Fitting a minibinder to the helices of a transposase

A helical protein surface poses an awkward chemical problem. Its nonpolar side chains sit among charged and polar ones, so a binder has to cover the greasy parts without stranding groups that would rather stay in water. The target here is a transposase from Microbacteriaceae, possibly just one domain of it, and the starting point is an 88-residue helical minibinder.

Target sequence: MRTDERTGEVLDDLGGPDLVDPERVTAWCEYVARRVAPDEPPAPGLIKTPDSIIYDLEMLGHLAAQNVRIVREADRTRRTAKRTLARARALALREAKGRDVESRKAETELATLNATETVDNAEVAYQYARDLAALVRDRTSAVQTQSKQVELTYQLSGAARA

Starting binder: MSKSKKEEKLEFAKRRAKALRGEDEVAQKFYLHQMGLISEVERLALAFLLAGREDVADRLADLIEVILFDPKLTQEEAEKLVEEIASR

Here is the predicted structure of the unmutated complex.
């Protein structure tokens, strides 16, 4: 699935059922995270303006919609990874040649390491996607508070000129 | 998106900009309330998603974009749509 860099929209261009790509889900999450909490602090002395608040709130609203879609896809990816692992384990157990139960379990675990790693990565991506919803809401609240302070600044400036 | 739809979105963006510059206090309060509603709709959409109702969650996610970019949507209409989608 491809993300539109300008809007952050997730483009569903991946085909086929059973495609499992937790790394792509993680990449979507990181796209959202960088927009919500940039790595660099704001420039010292930067004054919020109505235009900068508009950009922030519109971007955050779009990220909120994208985050719901990312959680949906992370959940689908997680469930598909679990089914794939279960299938791989059943096949590996049937092909195991160890003489006792513990030897066959060890063979099965070794044969399914990649599928297990995919499940682990899908679980991490799923938790990340869910945690981003709180970040988006927290940032939105902060920008709404900044908007109120900008409003008070204009009201005080207007009163001073009257 | 048609030309008329693009023109409506541009006029909505201009109205938002004027409101946040303090040129229309009533519109400013309305716009900021809509952004608060978006946050609540996201929470609701995630709750439905986690309860296994992907259909409701998807429609609520679509509604977020409608609230954000549709210049014809009033506060009362947006709240009614949330209730209608959530009650399915």
């Amino acid at each position: 699935m491809r993300t539109d860099e300008r809007t952050g929209e997730v483009l569903d261009d991946l085909g086929g059922p059973d495609l499992v790509d937790p790394e792509r889900v993680t990449a979507w999450c990181e796209y959202v995270a960088r927009r919500v909490a940039p790595d660099e602090p704001p420039a010292p002395g930067l004054i919020k303006t109505p235009d900068s608040i508009i950009y922030d709130l519109e971007m955050l609203g779009h990220l909120a919609a994208q985050n719901v879609r990312i959680v949906r896809e992370a959940d689908r990816t997680r469930r598909t990874a679990k089914r794939t692992l279960a299938r791989a384990r059943a096949l590996a157990l049937r092909e195991a040649k160890g003489r006792d139960v513990e030897s066959r379990k060890a063979e099965t675990e070794l044969a399914t390491l990649n599928a297990t790693e995919t499940v682990d990565n899908a679980e991490v991506a799923y938790q990340y996607a869910r945690d981003l919803a709180a970040l988006v809401r927290d940032r939105t609240s902060a920008v709404q508070t900044q908007s109120k302070q900008v409003e008070l600044t204009y009201q005080l400036s207007g009163a001073a000129r009257a | 998106m048609s030309k008329s739809k693009k023109e409506e979105k541009l006029e909505f963006a201009k109205r938002r900009a004027k409101a946040l510059r303090g040129e229309d206090e009533v519109a400013q309060k309305f716009y900021l309330h809509q952004m608060g509603l978006i946050s609540e709709v996201e929470r609701l959409a995630l709750a439905f998603l986690l309860a296994g109702r992907e259909d409701v969650a998807d429609r609520l996610a679509d509604l977020i974009e409608v609230i954000l970019f549709d210049p014809k949507l009033t506060q009362e209409e947006a709240e009614k749509l949330v209730e209608e989608i959530a009650s399915r």

Every structure and outcome below is a computed prediction, with no binding measurement behind it. Each trial edits the running best and is compared with it. The starting design has no reliably placed complex.

The first trial is R21L + E65Y. Following these edits, the complex shows impaired predicted binding. They trade charges in binder helices 1 and 3 for a leucine and an aromatic ring. Neither version settles on the target, so there are no contacts to explain the decline.

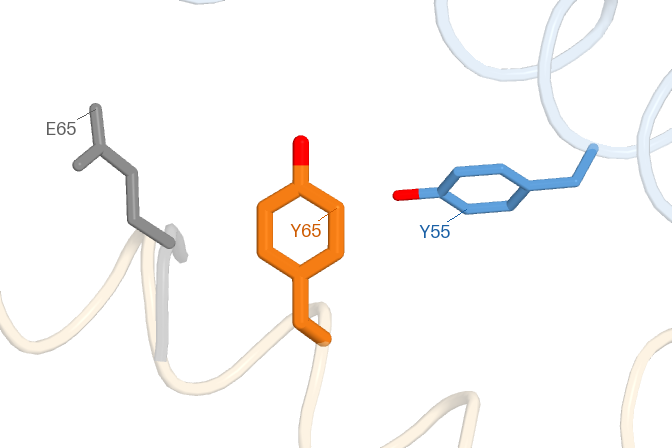
E65Y near target Tyr55, with the old binder laid onto the new pose; old side chains are gray, new ones orange and target residues blue. Each close-up shows one of several predicted models, with close polar atoms joined by dashes; the text follows the consensus of the predictions, so the two can differ.

As a result of L49A + A61T, predicted affinity is lost. One edit shortens a nonpolar side chain in helix 2, and the other adds a branched, polar one in helix 3. The binder's position is still uncertain and the cause unclear, so the starting design stays.

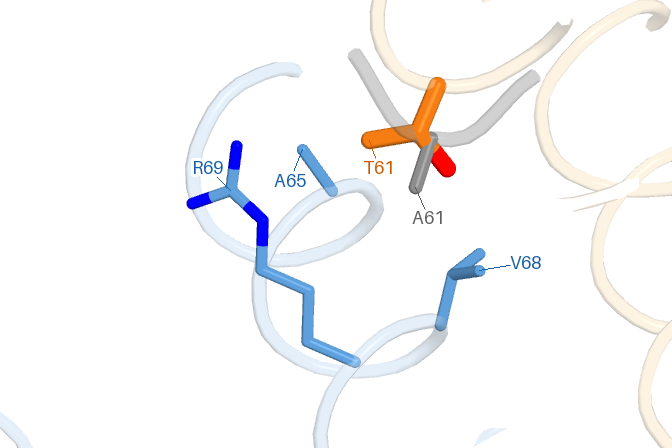
A61T with target Ala65, Val68 and Arg69.

Next comes K14E + L20I, both in helix 1, and the computed verdict is beneficial. A well-defined complex now appears. Binder Ile20 nestles against target Pro50, Ile53, Ile54 and Val150, a nonpolar patch that suits its branched hydrocarbon. Glu14 makes no lasting contact, which makes Ile20 the more obvious explanation, though the pair is not separated. Both edits enter the running best.

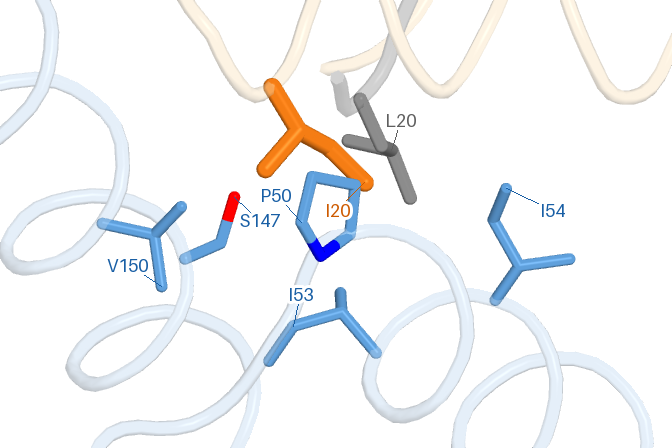
L20I with target Pro50, Ile53, Ile54, Ser147 and Val150.

Following I20R + A61D + E65D, modelled binding is severely impaired, and the complex is no longer well defined. Charges replace binder Ile20 on its nonpolar patch and Ala61 against target Val68. Binder Glu65, which lay against target His62 and Ala65 and formed a salt bridge with Arg69, is shortened. Burying charge against hydrocarbon is a likely cost, but any of the three could contribute.

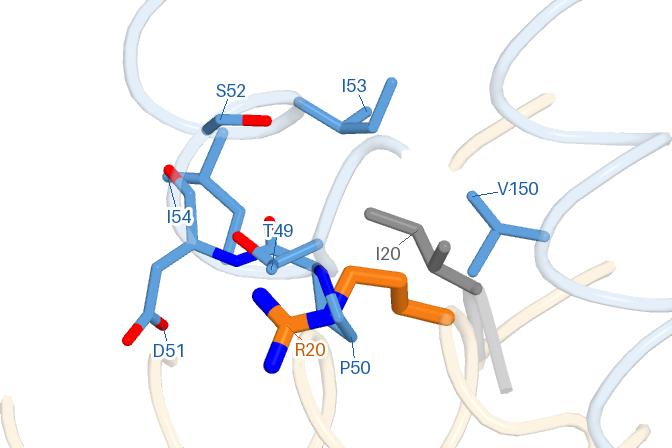
I20R laid onto the earlier pose, near target Pro50, Asp51, Ile53, Ile54 and Val150.

As a result of R43I + L49F + F69T, predicted affinity falls steeply. The binder again has no dependable placement. Its Arg43 sat near the like charge of target Arg137, Leu49 touched Val71 and Arg72, and Phe69 rested on Glu58. Any relief from removing the repulsion seems outweighed, perhaps by a bulky ring at 49 or the loss of one at 69.

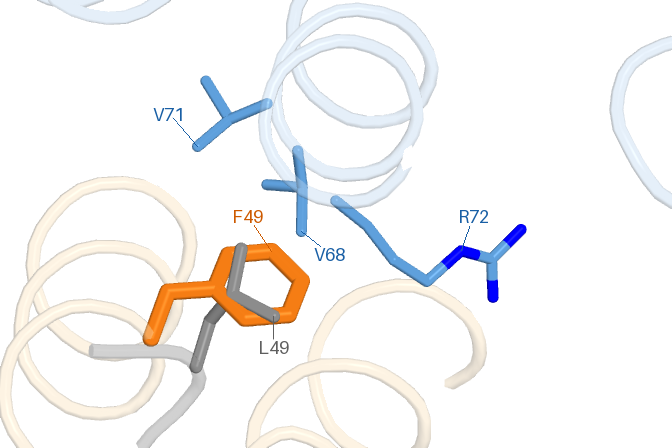
L49F with target Val68, Val71 and Arg72.

For I20K + E54H + F69L, the modelled verdict is detrimental. Binder Lys20 leaves the nonpolar patch and only grazes target Asp51, while Leu69 lets go of Glu58. In helix 3, binder Glu54 had salt bridges to target Arg76 and Arg79, despite the nearby negative Asp75. His54 hydrogen-bonds to Asp75 but gives up both bridges. Binder Gln28 also loses its hydrogen bond to target Glu151. These losses plausibly outweigh the new contacts.

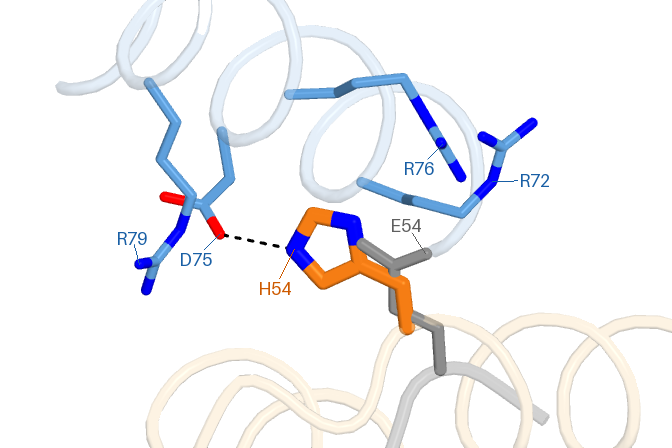
E54H with target Arg72, Asp75, Arg76 and Arg79.

Following E42N + L49I + R59K, the complex shows improved predicted binding. In helix 2, binder Glu42 simply leaned on target Ala64. Asn42, whose amide can both donate and accept hydrogen bonds, bonds to the Ala64 backbone and to Asn67 and Arg137. Binder Ile49 keeps target Val71 and Arg72 and extends its packing to Val68 and Asp75. Position 59 stays out of the interface. Either helix 2 edit could account for the gain, and all three are kept.

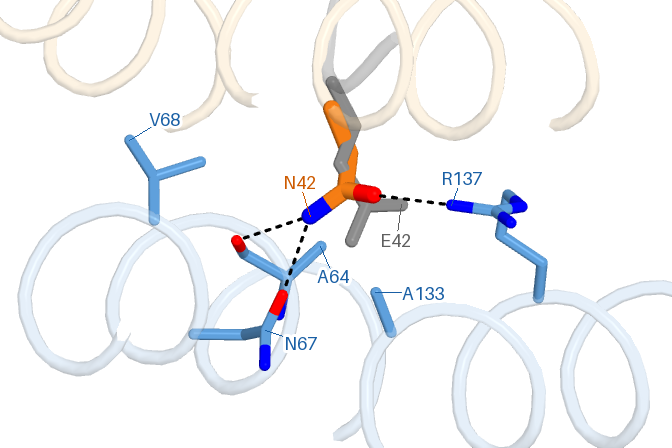
E42N with target Ala64, Asn67, Val68, Ala133 and Arg137.

As a result of A13L + L46F, much of the expected affinity is lost. Binder Ala13 in helix 1 only brushed target Ile54, whereas Leu46 in helix 2 fitted against Val68 and Val71. Both edits add bulk, and the complex becomes uncertain, which suggests that at least one site lacks the room.

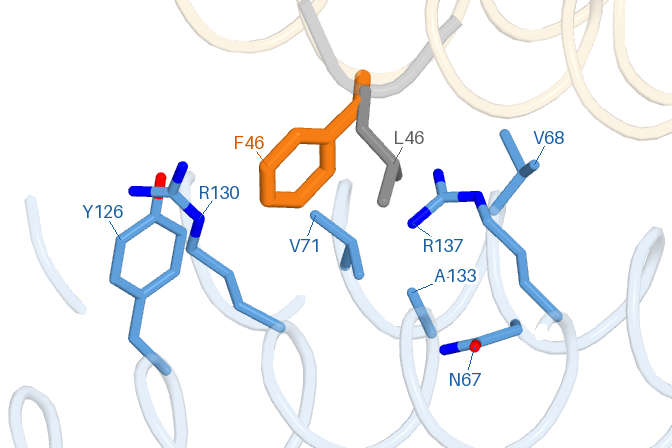
L46F with target Val68, Val71, Ala133 and Arg137.

The prediction for V66A + F69Y, both in helix 3, comes out beneficial. Binder position 66 has no persistent target contact in either form. Phe69 packed against target Glu58, while Tyr69 only skims Glu58 and His62. Elsewhere, binder Tyr31 picks up target Ile54 as Arg16 releases it, and binder Glu65 loses a hydrogen bond to His62. A hydroxyl may suit this polar edge, but the contacts do not really explain the gain. The pair is carried forward.

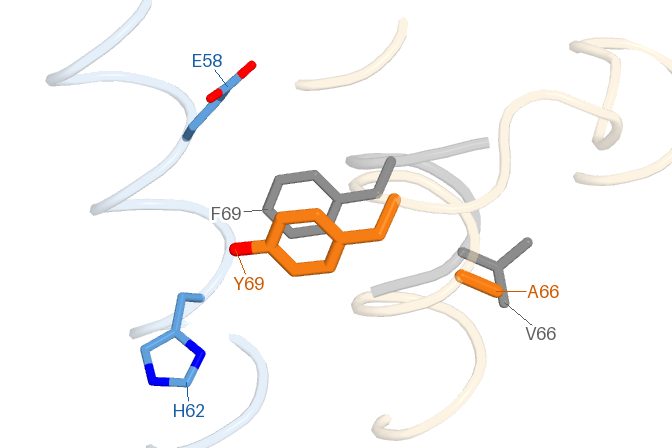
F69Y and V66A with target Glu58 and His62.

Following A61G + L68G, computed binding is greatly impaired. Binder Ala61 sat against target Val68 and Arg69. Binder Leu68 lay across Glu58, Gly61 and His62, where the target's glycine leaves space for a visiting side chain. The new glycines remove that packing and may also loosen helix 3, either of which could explain why no clear complex remains.

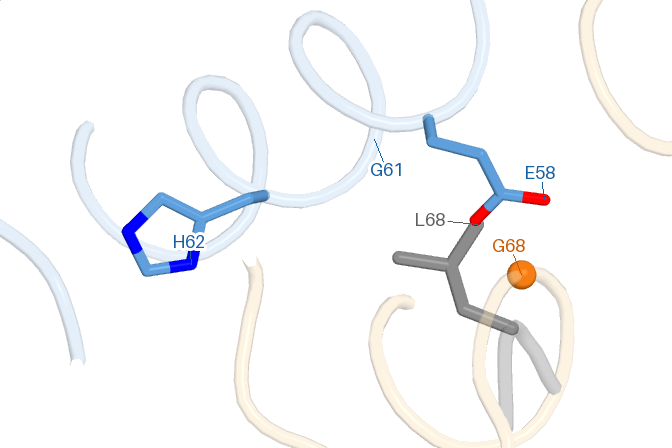
L68G with target Glu58, Gly61 and His62.

As a result of L32R + L68I, modelled affinity declines. In helix 2, binder Leu32 took part in a backbone hydrogen bond with target Gln144. Arg32 loses it and forms a salt bridge with Glu151, but also approaches the positive Lys148. Binder Ile68 keeps target Glu58 and Gly61 yet misses His62, probably because it branches closer to the backbone. The new salt bridge apparently does not pay for the rest.

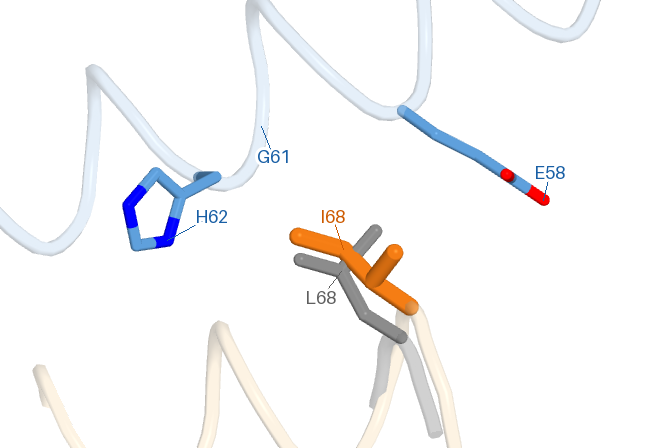
L68I with target Glu58, Gly61 and His62.

The I20V + L32S + S39Y variant is predicted to be detrimental. Binder Val20 stays on the nonpolar patch, touching target Pro50, Ile53 and Val150 where Ile20 in the running best touches Ile54. Ser32 loses the link to Gln144. In helix 2, Tyr39 packs against and hydrogen-bonds to target Thr140, giving up Ser39's contact with Arg137. Binder Asn42 and Arg43 lose their contacts with Arg137 too, so the ring may be disturbing that cluster.

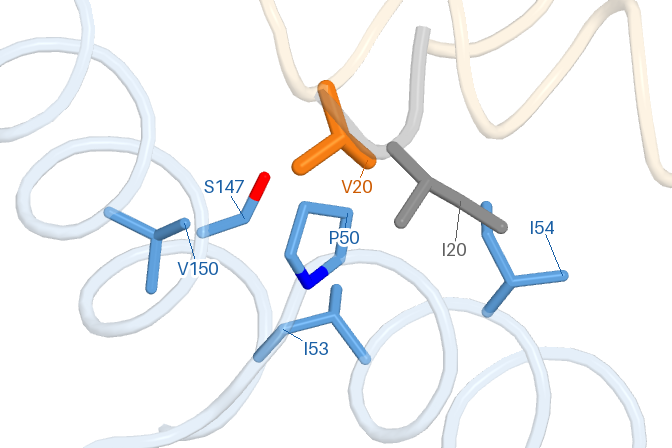
I20V with target Pro50, Ile53, Ile54, Ser147 and Val150, the old binder laid onto the new pose.

Following E25D + I49F, predicted binding is sharply impaired, and the binder cannot be placed reliably. Its Glu25, in helix 2, had no stable target contact, but Ile49 fitted among target Val68, Val71, Arg72 and Asp75. Phenylalanine at 49 has now accompanied a large loss twice, with different partner edits, which points to a site unsuited to the ring.

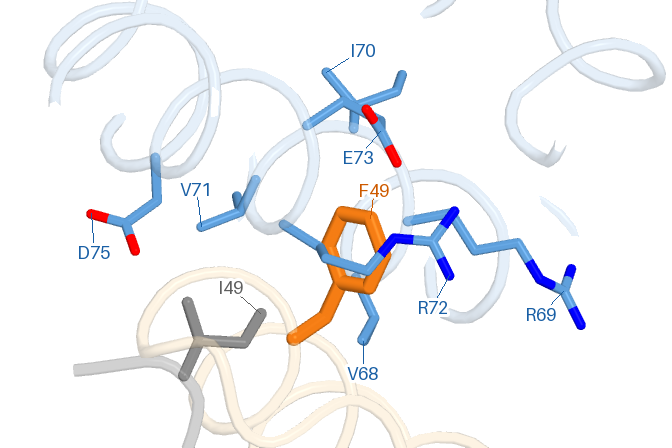
I49F laid onto the earlier pose, near target Val68, Val71, Arg72 and Asp75.

As a result of I64W + L68K, computed affinity drops heavily. Binder Ile64 in helix 3 rested on the small target Ala65, where tryptophan may be too large. Lys68 puts a flexible, charged chain where leucine covered target Gly61. The prospect of pairing with Glu58 does not rescue the complex, whose arrangement becomes uncertain.

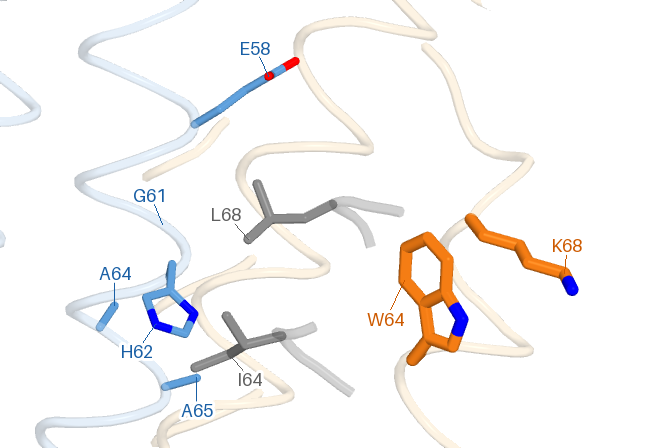
I64W and L68K laid onto the earlier pose, near target Glu58, Gly61, His62, Ala64 and Ala65.

For K9R + H33N + L50G, the computed verdict is beneficial. Binder positions 9 and 33, in helices 1 and 2, hold no target contact before or after. Leu50 in helix 2 pressed against target Arg130, whereas Gly50 only lightly touches Tyr126 and Arg130. Binder Leu46 gains a backbone hydrogen bond with Arg130, so removing the leucine may give that arginine room to settle, although the edit is not tested alone. All three are kept.

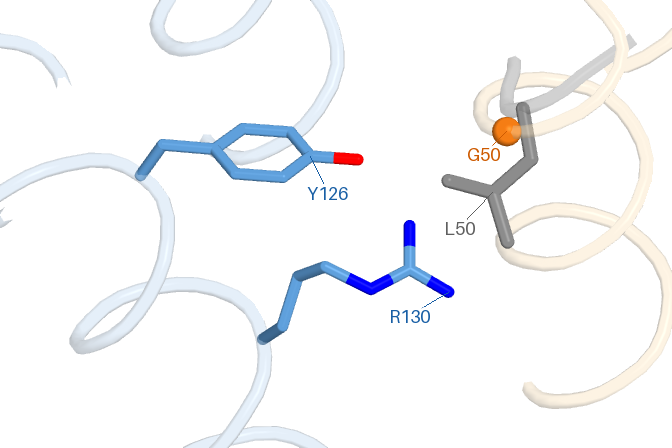
L50G with target Tyr126 and Arg130.

That variant is the overall best, with a confidently modelled interface and far better predicted binding than the start. It carries K9R + K14E + L20I + H33N + E42N + L49I + L50G + R59K + V66A + F69Y.

Final binder: MSKSKKEERLEFAERRAKAIRGEDEVAQKFYLNQMGLISEVNRLALAFIGAGREDVADKLADLIEAILYDPKLTQEEAEKLVEEIASR

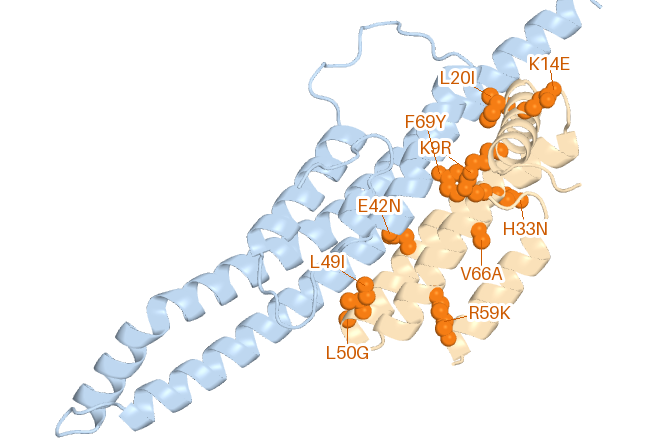
The whole final complex, with the target pale blue, the binder pale orange and side chains that differ from the start as orange spheres.

On this target, the predictions favor aliphatic side chains closely matched to the space available. Binder Ile20 covers target Pro50, Ile53 and Ile54. Binder Leu46 and Ile49 share Val68 and Val71, while binder Ala61, Ile64 and Leu68 follow the target helix from Arg69 back to Glu58. Binder Tyr31 and Met35 add packing against target Leu57.

Around that packing, the models favor polar groups with specific partners. Binder Asn42 links target Ala64, Asn67 and Arg137, binder Gln28 meets Glu151, and Leu32 keeps its backbone bond with Gln144. Acidic binder residues answer the target's row of arginines: Glu54 pairs with Arg76 and Arg79, Asp58 with Arg72, and Asp62 and Glu65 with Arg69. Binder Arg16 reverses the pattern at target Glu58. Small residues appear to suit binder positions 39 and 50.

The predictions disfavor charge at binder positions 20, 61 and 68, large rings at 46, 49 and 64, and stripping helix 3 of its packing side chains. Because every trial combines edits, these preferences are inferences, best supported where the pattern recurs, as with charge at 20, phenylalanine at 49 and the replacement of Leu68.